# Exploring a minibinder interface with a Rap1a domain protein

Our target is a Rap1a immunity protein domain-containing protein from Novosphingobium.

Target sequence: MLFSLLAASALAKLDPQAEADLRCMAVFAVAASQNEEPDAGSIGAIMYYLGRLEGRTVDFNFQTYLLQLLNSSKYTVEVAQADAERCGKEMSDKASQLEVVGRMMQGGSESGGH

Starting binder sequence: NLSFSEIKDKVYDFLAPYALSKLLFRSGRYSDEEIAEAARTVRKSPRGKRKMLELIEKGLDDEEALEEAEEILEEAEEEVEEMER

Every structure and outcome here is computed rather than measured, with each effect drawn from a comparison of predicted interfaces.

## 1. Phe14Leu and Lys22Arg

We begin in the binder's first helix with Phe14Leu and Lys22Arg, a pair that is expected to hurt. Phe14 rests against the target's Ala29 and Ile46, while Lys22 only grazes target Gln63. The mutant cannot be placed reliably on the target. Perhaps leucine fills the hydrophobic patch less well than the ring does, but we cannot separate the two edits. The starting sequence remains our working design.

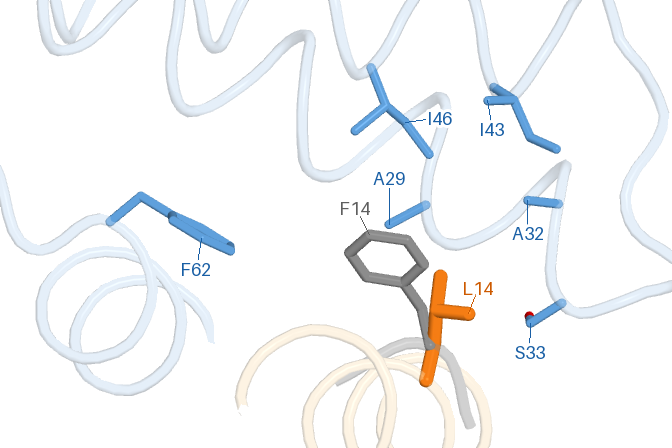
Phe14Leu, with the old side chain in gray, the new one in orange, and target residues including Ala29, Ile46 and Phe62 in blue. These views use one predicted model apiece and draw its polar contacts as dashes; the text follows the consensus of the predictions, so the two can differ.

## 2. Leu15Ala

One position along, Leu15Ala is predicted to weaken binding. The binder's Leu15 nestles against Gln63, Leu66 and Leu67 on a target helix. With alanine there, no dependable binding arrangement emerges. A lone methyl group probably cannot reach the surface that leucine covers.

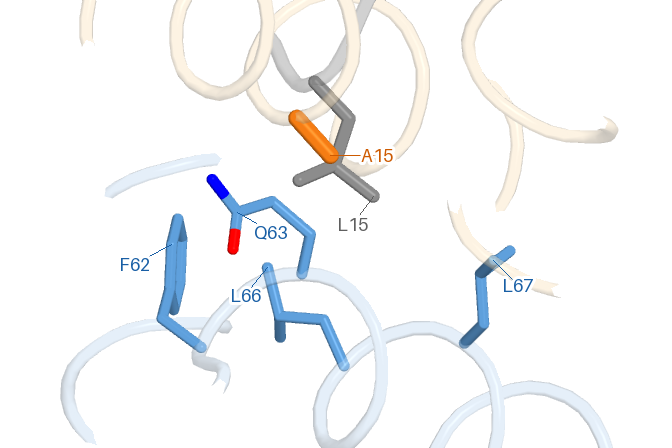
Leu15Ala beside target Phe62, Gln63, Leu66 and Leu67.

## 3. Tyr18Phe

Next comes Tyr18Phe, which scores about level with the working design. From this spot on the first helix, either ring lies against the target's Phe62 and Gln63. The side chains differ only by a hydroxyl, so we can infer that this group contributes little. We keep the tyrosine.

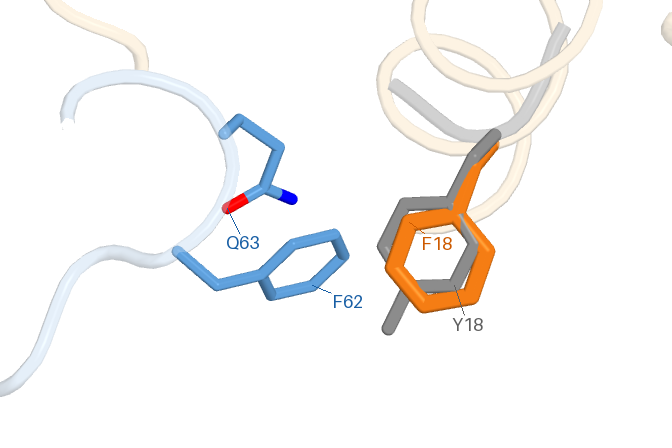
Tyr18Phe with target Phe62 and Gln63.

## 4. Lys10Leu

Lys10Leu, also on the first helix, is predicted to strengthen binding greatly. Lysine lies along target Val30 and Ser33 and donates a hydrogen bond to the Ser33 backbone. Leucine gives up that bond but preserves the packing, adds contact with target Gln34, and retains the hydrogen bond from its own backbone to Ser33.

Why might that trade pay? Leucine can cover the nonpolar Val30 without the cost of drawing a charge away from water. This mutant becomes the working design.

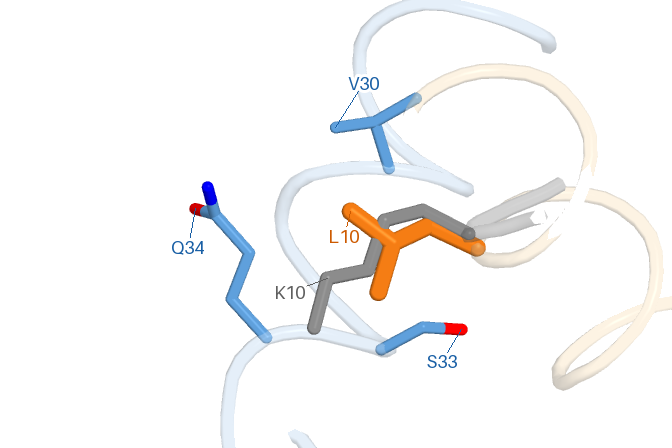
Lys10Leu facing target Val30, Ser33 and Gln34.

## 5. Leu10Gln

At the same position, Leu10Gln scores far below the working design. Where leucine sat against target Val30, Ser33 and Gln34, we now have no trustworthy picture of the complex. Glutamine is uncharged but polar, which suggests that leucine's advantage comes from its hydrophobic surface and that simply removing the charge is not enough.

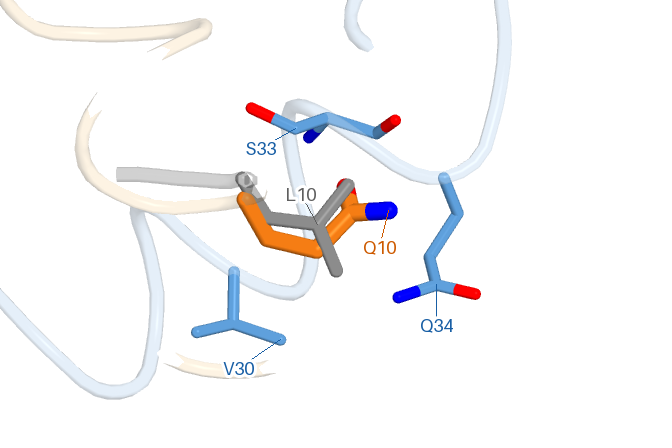
Leu10Gln alongside target Val30, Ser33 and Gln34.

## 6. Leu2Ile

In the loop before the first helix, Leu2Ile is computed to be highly unfavorable. Leu2 only brushes target Val30, Gln34 and Val77. Isoleucine keeps just the faint touch on Val77, and the binder's Val11 loses contact with target Leu66. Branching closer to the backbone may shift how the helix sits, though such light contacts hardly explain so large an effect. Leu2 stays.

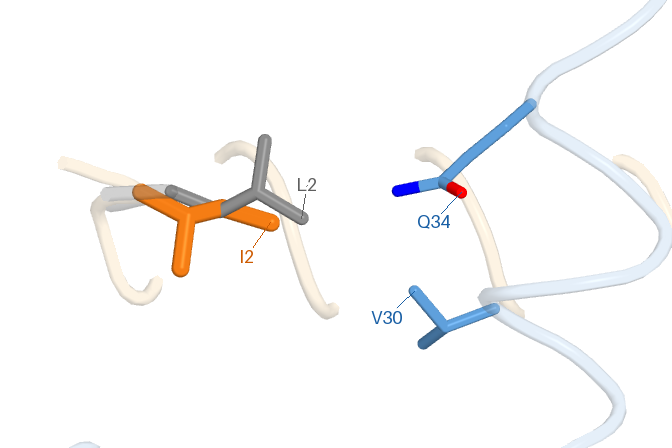
Leu2Ile near target Val30 and Gln34.

## 7. Leu15Tyr and Ile56Met

This mutant combines Leu15Tyr with Ile56Met, and its predicted binding is much weaker. Leu15 on the first helix and Ile56 on the third both meet target Gln63 and Leu67, with Leu15 also reaching Leu66. After the edits, the binder's placement is uncertain. A bulky tyrosine could crowd this shared patch, but the flexible methionine could also be responsible. Neither is kept.

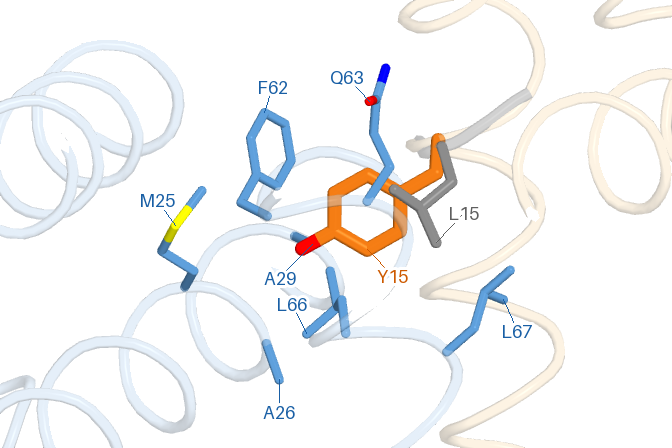
Leu15Tyr, overlaid on the earlier design's pose, among target residues including Gln63, Leu66 and Leu67.

## 8. Phe4Leu

Near the start of the first helix, Phe4Leu is expected to help. Phenylalanine spans target Tyr75, Thr76 and Val77, whereas leucine settles against Tyr75 alone. But look farther along the binder: Lys8 gains a hydrogen bond to the backbone of target Leu70, and Val11 now meets target Ala26. The smaller side chain may let the whole helix seat more closely. Leu4 joins Leu10 in the working design.

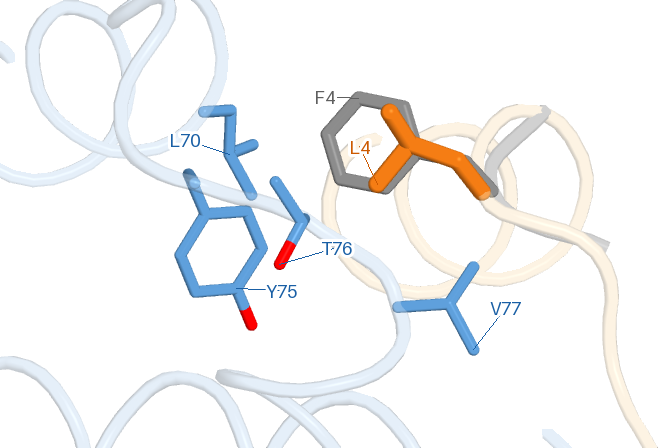
Phe4Leu with target Leu70, Tyr75, Thr76 and Val77.

## 9. Ile7Phe and Leu10Lys

Together, Ile7Phe and Leu10Lys score below the working design. On the first helix, Ile7 skims target Val30, Tyr75 and Ala80; phenylalanine engages them more fully and reaches Ala26 too. Lysine keeps the contacts that leucine made at position 10.

So the contacts alone do not explain the decline. Given mutant 4, the returning charge is a reasonable suspect, and the value of Phe7 by itself remains unknown. We leave both edits behind.

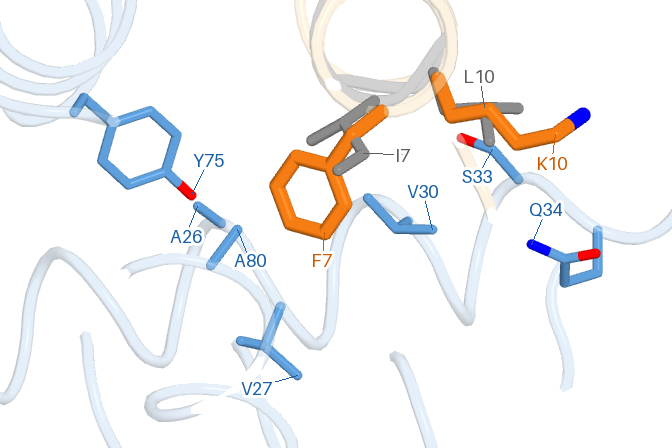
Ile7Phe and Leu10Lys amid target residues including Ala26, Val30, Ser33, Tyr75 and Ala80.

## 10. Leu15Ser

With Leu15Ser, predicted binding is far weaker. Leucine's fit against target Gln63, Leu66 and Leu67 gives way to a complex that cannot be modelled with confidence. Serine is both short and polar, so it presumably leaves the target's leucines uncovered while offering a hydroxyl that their side chains cannot satisfy.

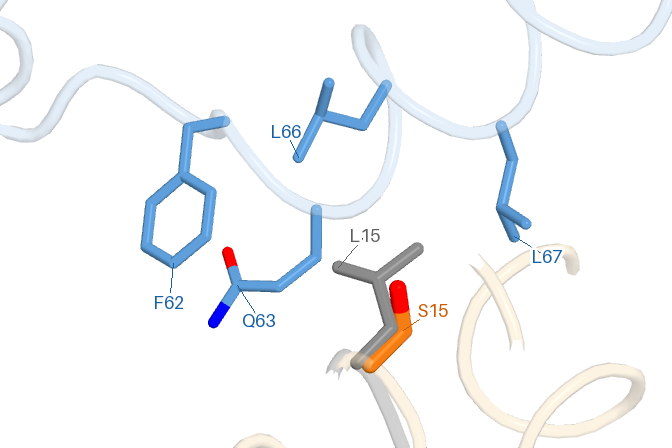
Leu15Ser, superimposed on the earlier design's pose, with target Phe62, Gln63, Leu66 and Leu67.

## 11. Leu4Phe and Leu15Phe

Now take Leu4Phe with Leu15Phe, a combination expected to hurt badly. Leu4 had been touching target Tyr75, and Leu15 the patch around target Leu66; the mutant has no convincing position on the target. Because one edit reverses an earlier gain, we cannot blame Phe15 alone. Still, the result fits the idea that position 15 has little room for a ring. Both leucines stay.

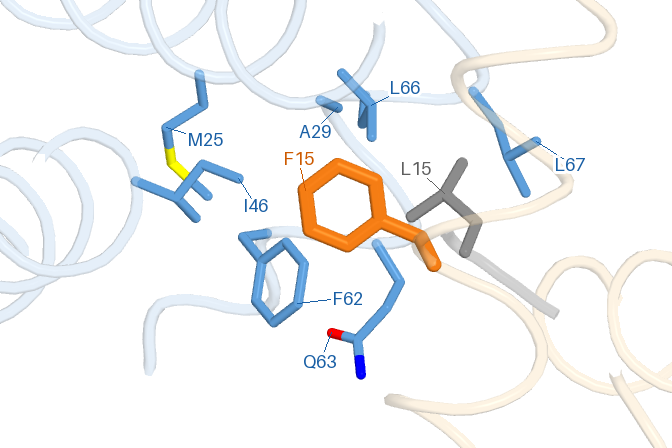
Leu15Phe surrounded by target residues including Met25, Phe62, Gln63, Leu66 and Leu67.

## 12. Tyr12Trp

Midway along the first helix, Tyr12Trp is computed to be unfavorable. Tryptophan leans on target Leu67 and Leu70 just as tyrosine does, while the binder's Phe14 loses a contact with target Phe62. The larger ring might nudge the helix, but these contacts give no firm explanation. The working design is unchanged.

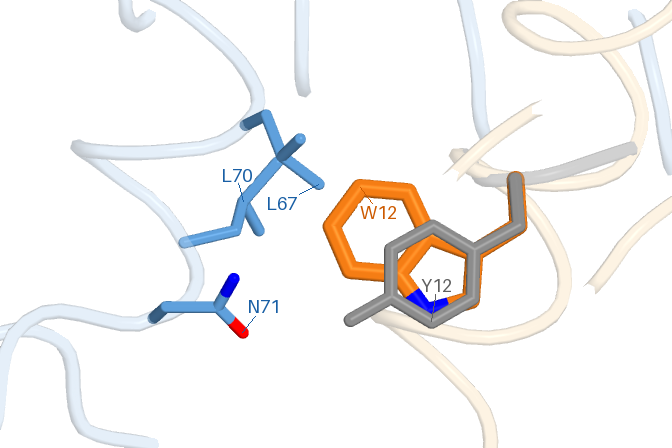
Tyr12Trp next to target Leu67, Leu70 and Asn71.

## 13. Lys8Ala

One helical turn earlier, Lys8Ala is predicted to weaken binding sharply. Lysine lays its hydrocarbon stem against target Leu70 and hydrogen-bonds to that residue's backbone, whereas alanine scarcely reaches it. Elsewhere, binder Tyr18 loses contact with target Gln63, and binder Glu57 gains contact with target Leu67. Lysine's combination of length and a donor at the tip seems to matter here, and we keep it.

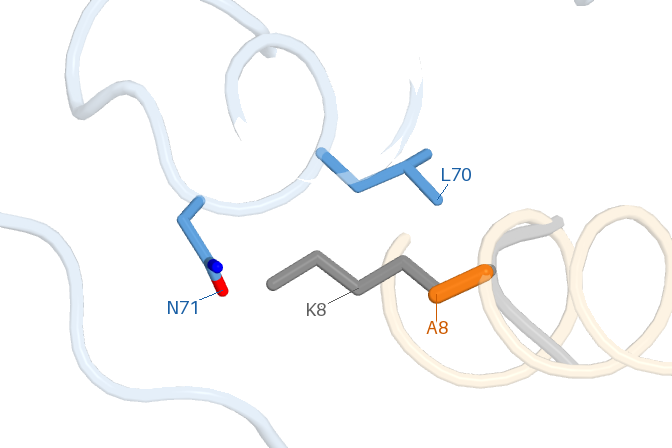
Lys8Ala beside target Leu70 and Asn71.

## 14. Lys8Gly and Leu10Lys

The mutant carrying Lys8Gly and Leu10Lys scores far below the working design. Glycine loses the hydrogen bond and most of the contact with target Leu70, and it also tends to destabilize helices. Lys10 holds on to target Val30 and Ser33 but lets go of Gln34. Meanwhile, binder Arg43 picks up target Glu36, and binder Phe14 parts from target Phe62. Earlier mutants suggest that both edits carry a cost, and neither goes forward.

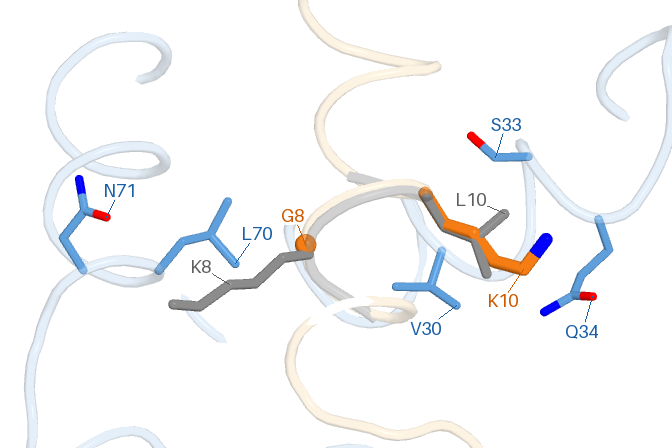
Lys8Gly and Leu10Lys with target Val30, Ser33, Gln34, Leu70 and Asn71.

## 15. Tyr12Glu and Pro17Met

Tyr12Glu and Pro17Met, both in the first helix, are together predicted to strengthen binding. Glutamate only grazes target Leu67 and Leu70, where tyrosine made fuller contact. Methionine lightly touches target Ser33, where proline had no consistent partner. Binder Phe14 again loses target Phe62, so that loss need not be harmful.

These contacts do not account for the gain. Replacing proline may give a more regular helix, or glutamate may suit a partly exposed position, but no mutant isolates either edit. Both enter the working design.

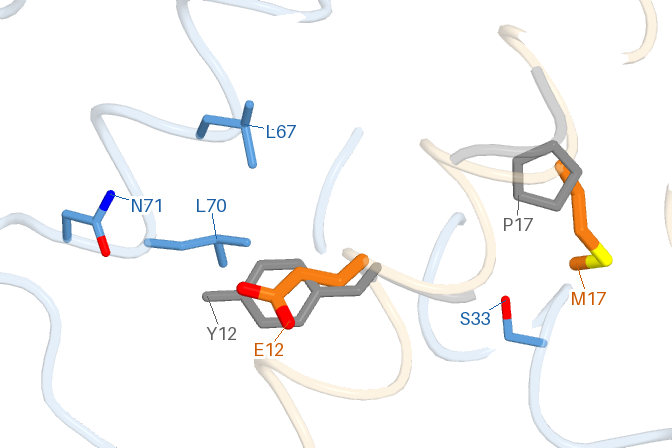
Tyr12Glu and Pro17Met with target Ser33, Leu67, Leu70 and Asn71.

## 16. Tyr18Ile

Tyr18Ile is expected to hurt. The binder's tyrosine lies against target Phe62 and Gln63, and the shorter, branched isoleucine makes only glancing contact with them. Recall that phenylalanine made little difference here. Taken together, the two mutants suggest that this site needs the reach and flat face of an aromatic ring, so Tyr18 stays.

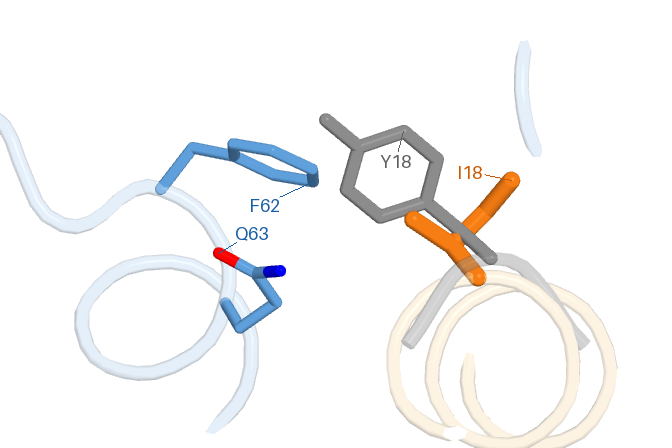
Tyr18Ile opposite target Phe62 and Gln63.

## The resulting design

The best design overall is mutant 15, which carries Phe4Leu, Lys10Leu, Tyr12Glu and Pro17Met. Its predicted binding is far stronger than that of the starting design, and its interface is modelled with confidence.

Final binder sequence: NLSLSEIKDLVEDFLAMYALSKLLFRSGRYSDEEIAEAARTVRKSPRGKRKMLELIEKGLDDEEALEEAEEILEEAEEEVEEMER

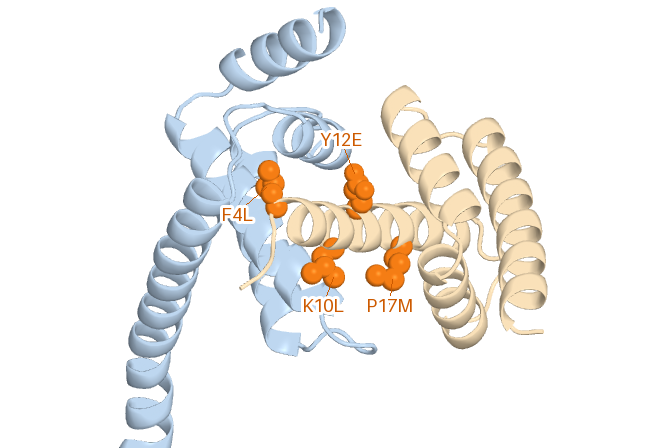
The whole final complex, with the target in pale blue, the binder in pale orange, and side chains that differ from the start as orange spheres.

## What this target wants from a binder

The predictions favor a first helix that presents a largely hydrophobic face, with each side chain sized to its site. That means leucine at position 10 against target Val30, Ser33 and Gln34, leucine at 15 against target Gln63, Leu66 and Leu67, and leucine at 4 beside target Tyr75 and Thr76. They also favor an aromatic ring at 18 for target Phe62 and Gln63, and lysine at 8 to reach the backbone of target Leu70.

The binder's Val11 and Phe14 complete this face around target Ala29. From the second helix, Arg40 forms a salt bridge with target Glu37, and Arg43 hydrogen-bonds to the backbone of target Ser33 and Asn35. From the third, Ile56 and Glu57 rest on target Leu67. None of these supporting residues was edited alone, so their individual worth is untested.

As for what to avoid, the predictions argue against lysine or glutamine at 10, small residues at 8 or 15, tryptophan at 12, and isoleucine at 2 or 18. Rings at 15 look unpromising, while Glu12 with Met17 looks useful, though both judgments rest on paired edits. Throughout, a side chain's size and polarity appear to matter more to predicted binding than how much of the target it touches.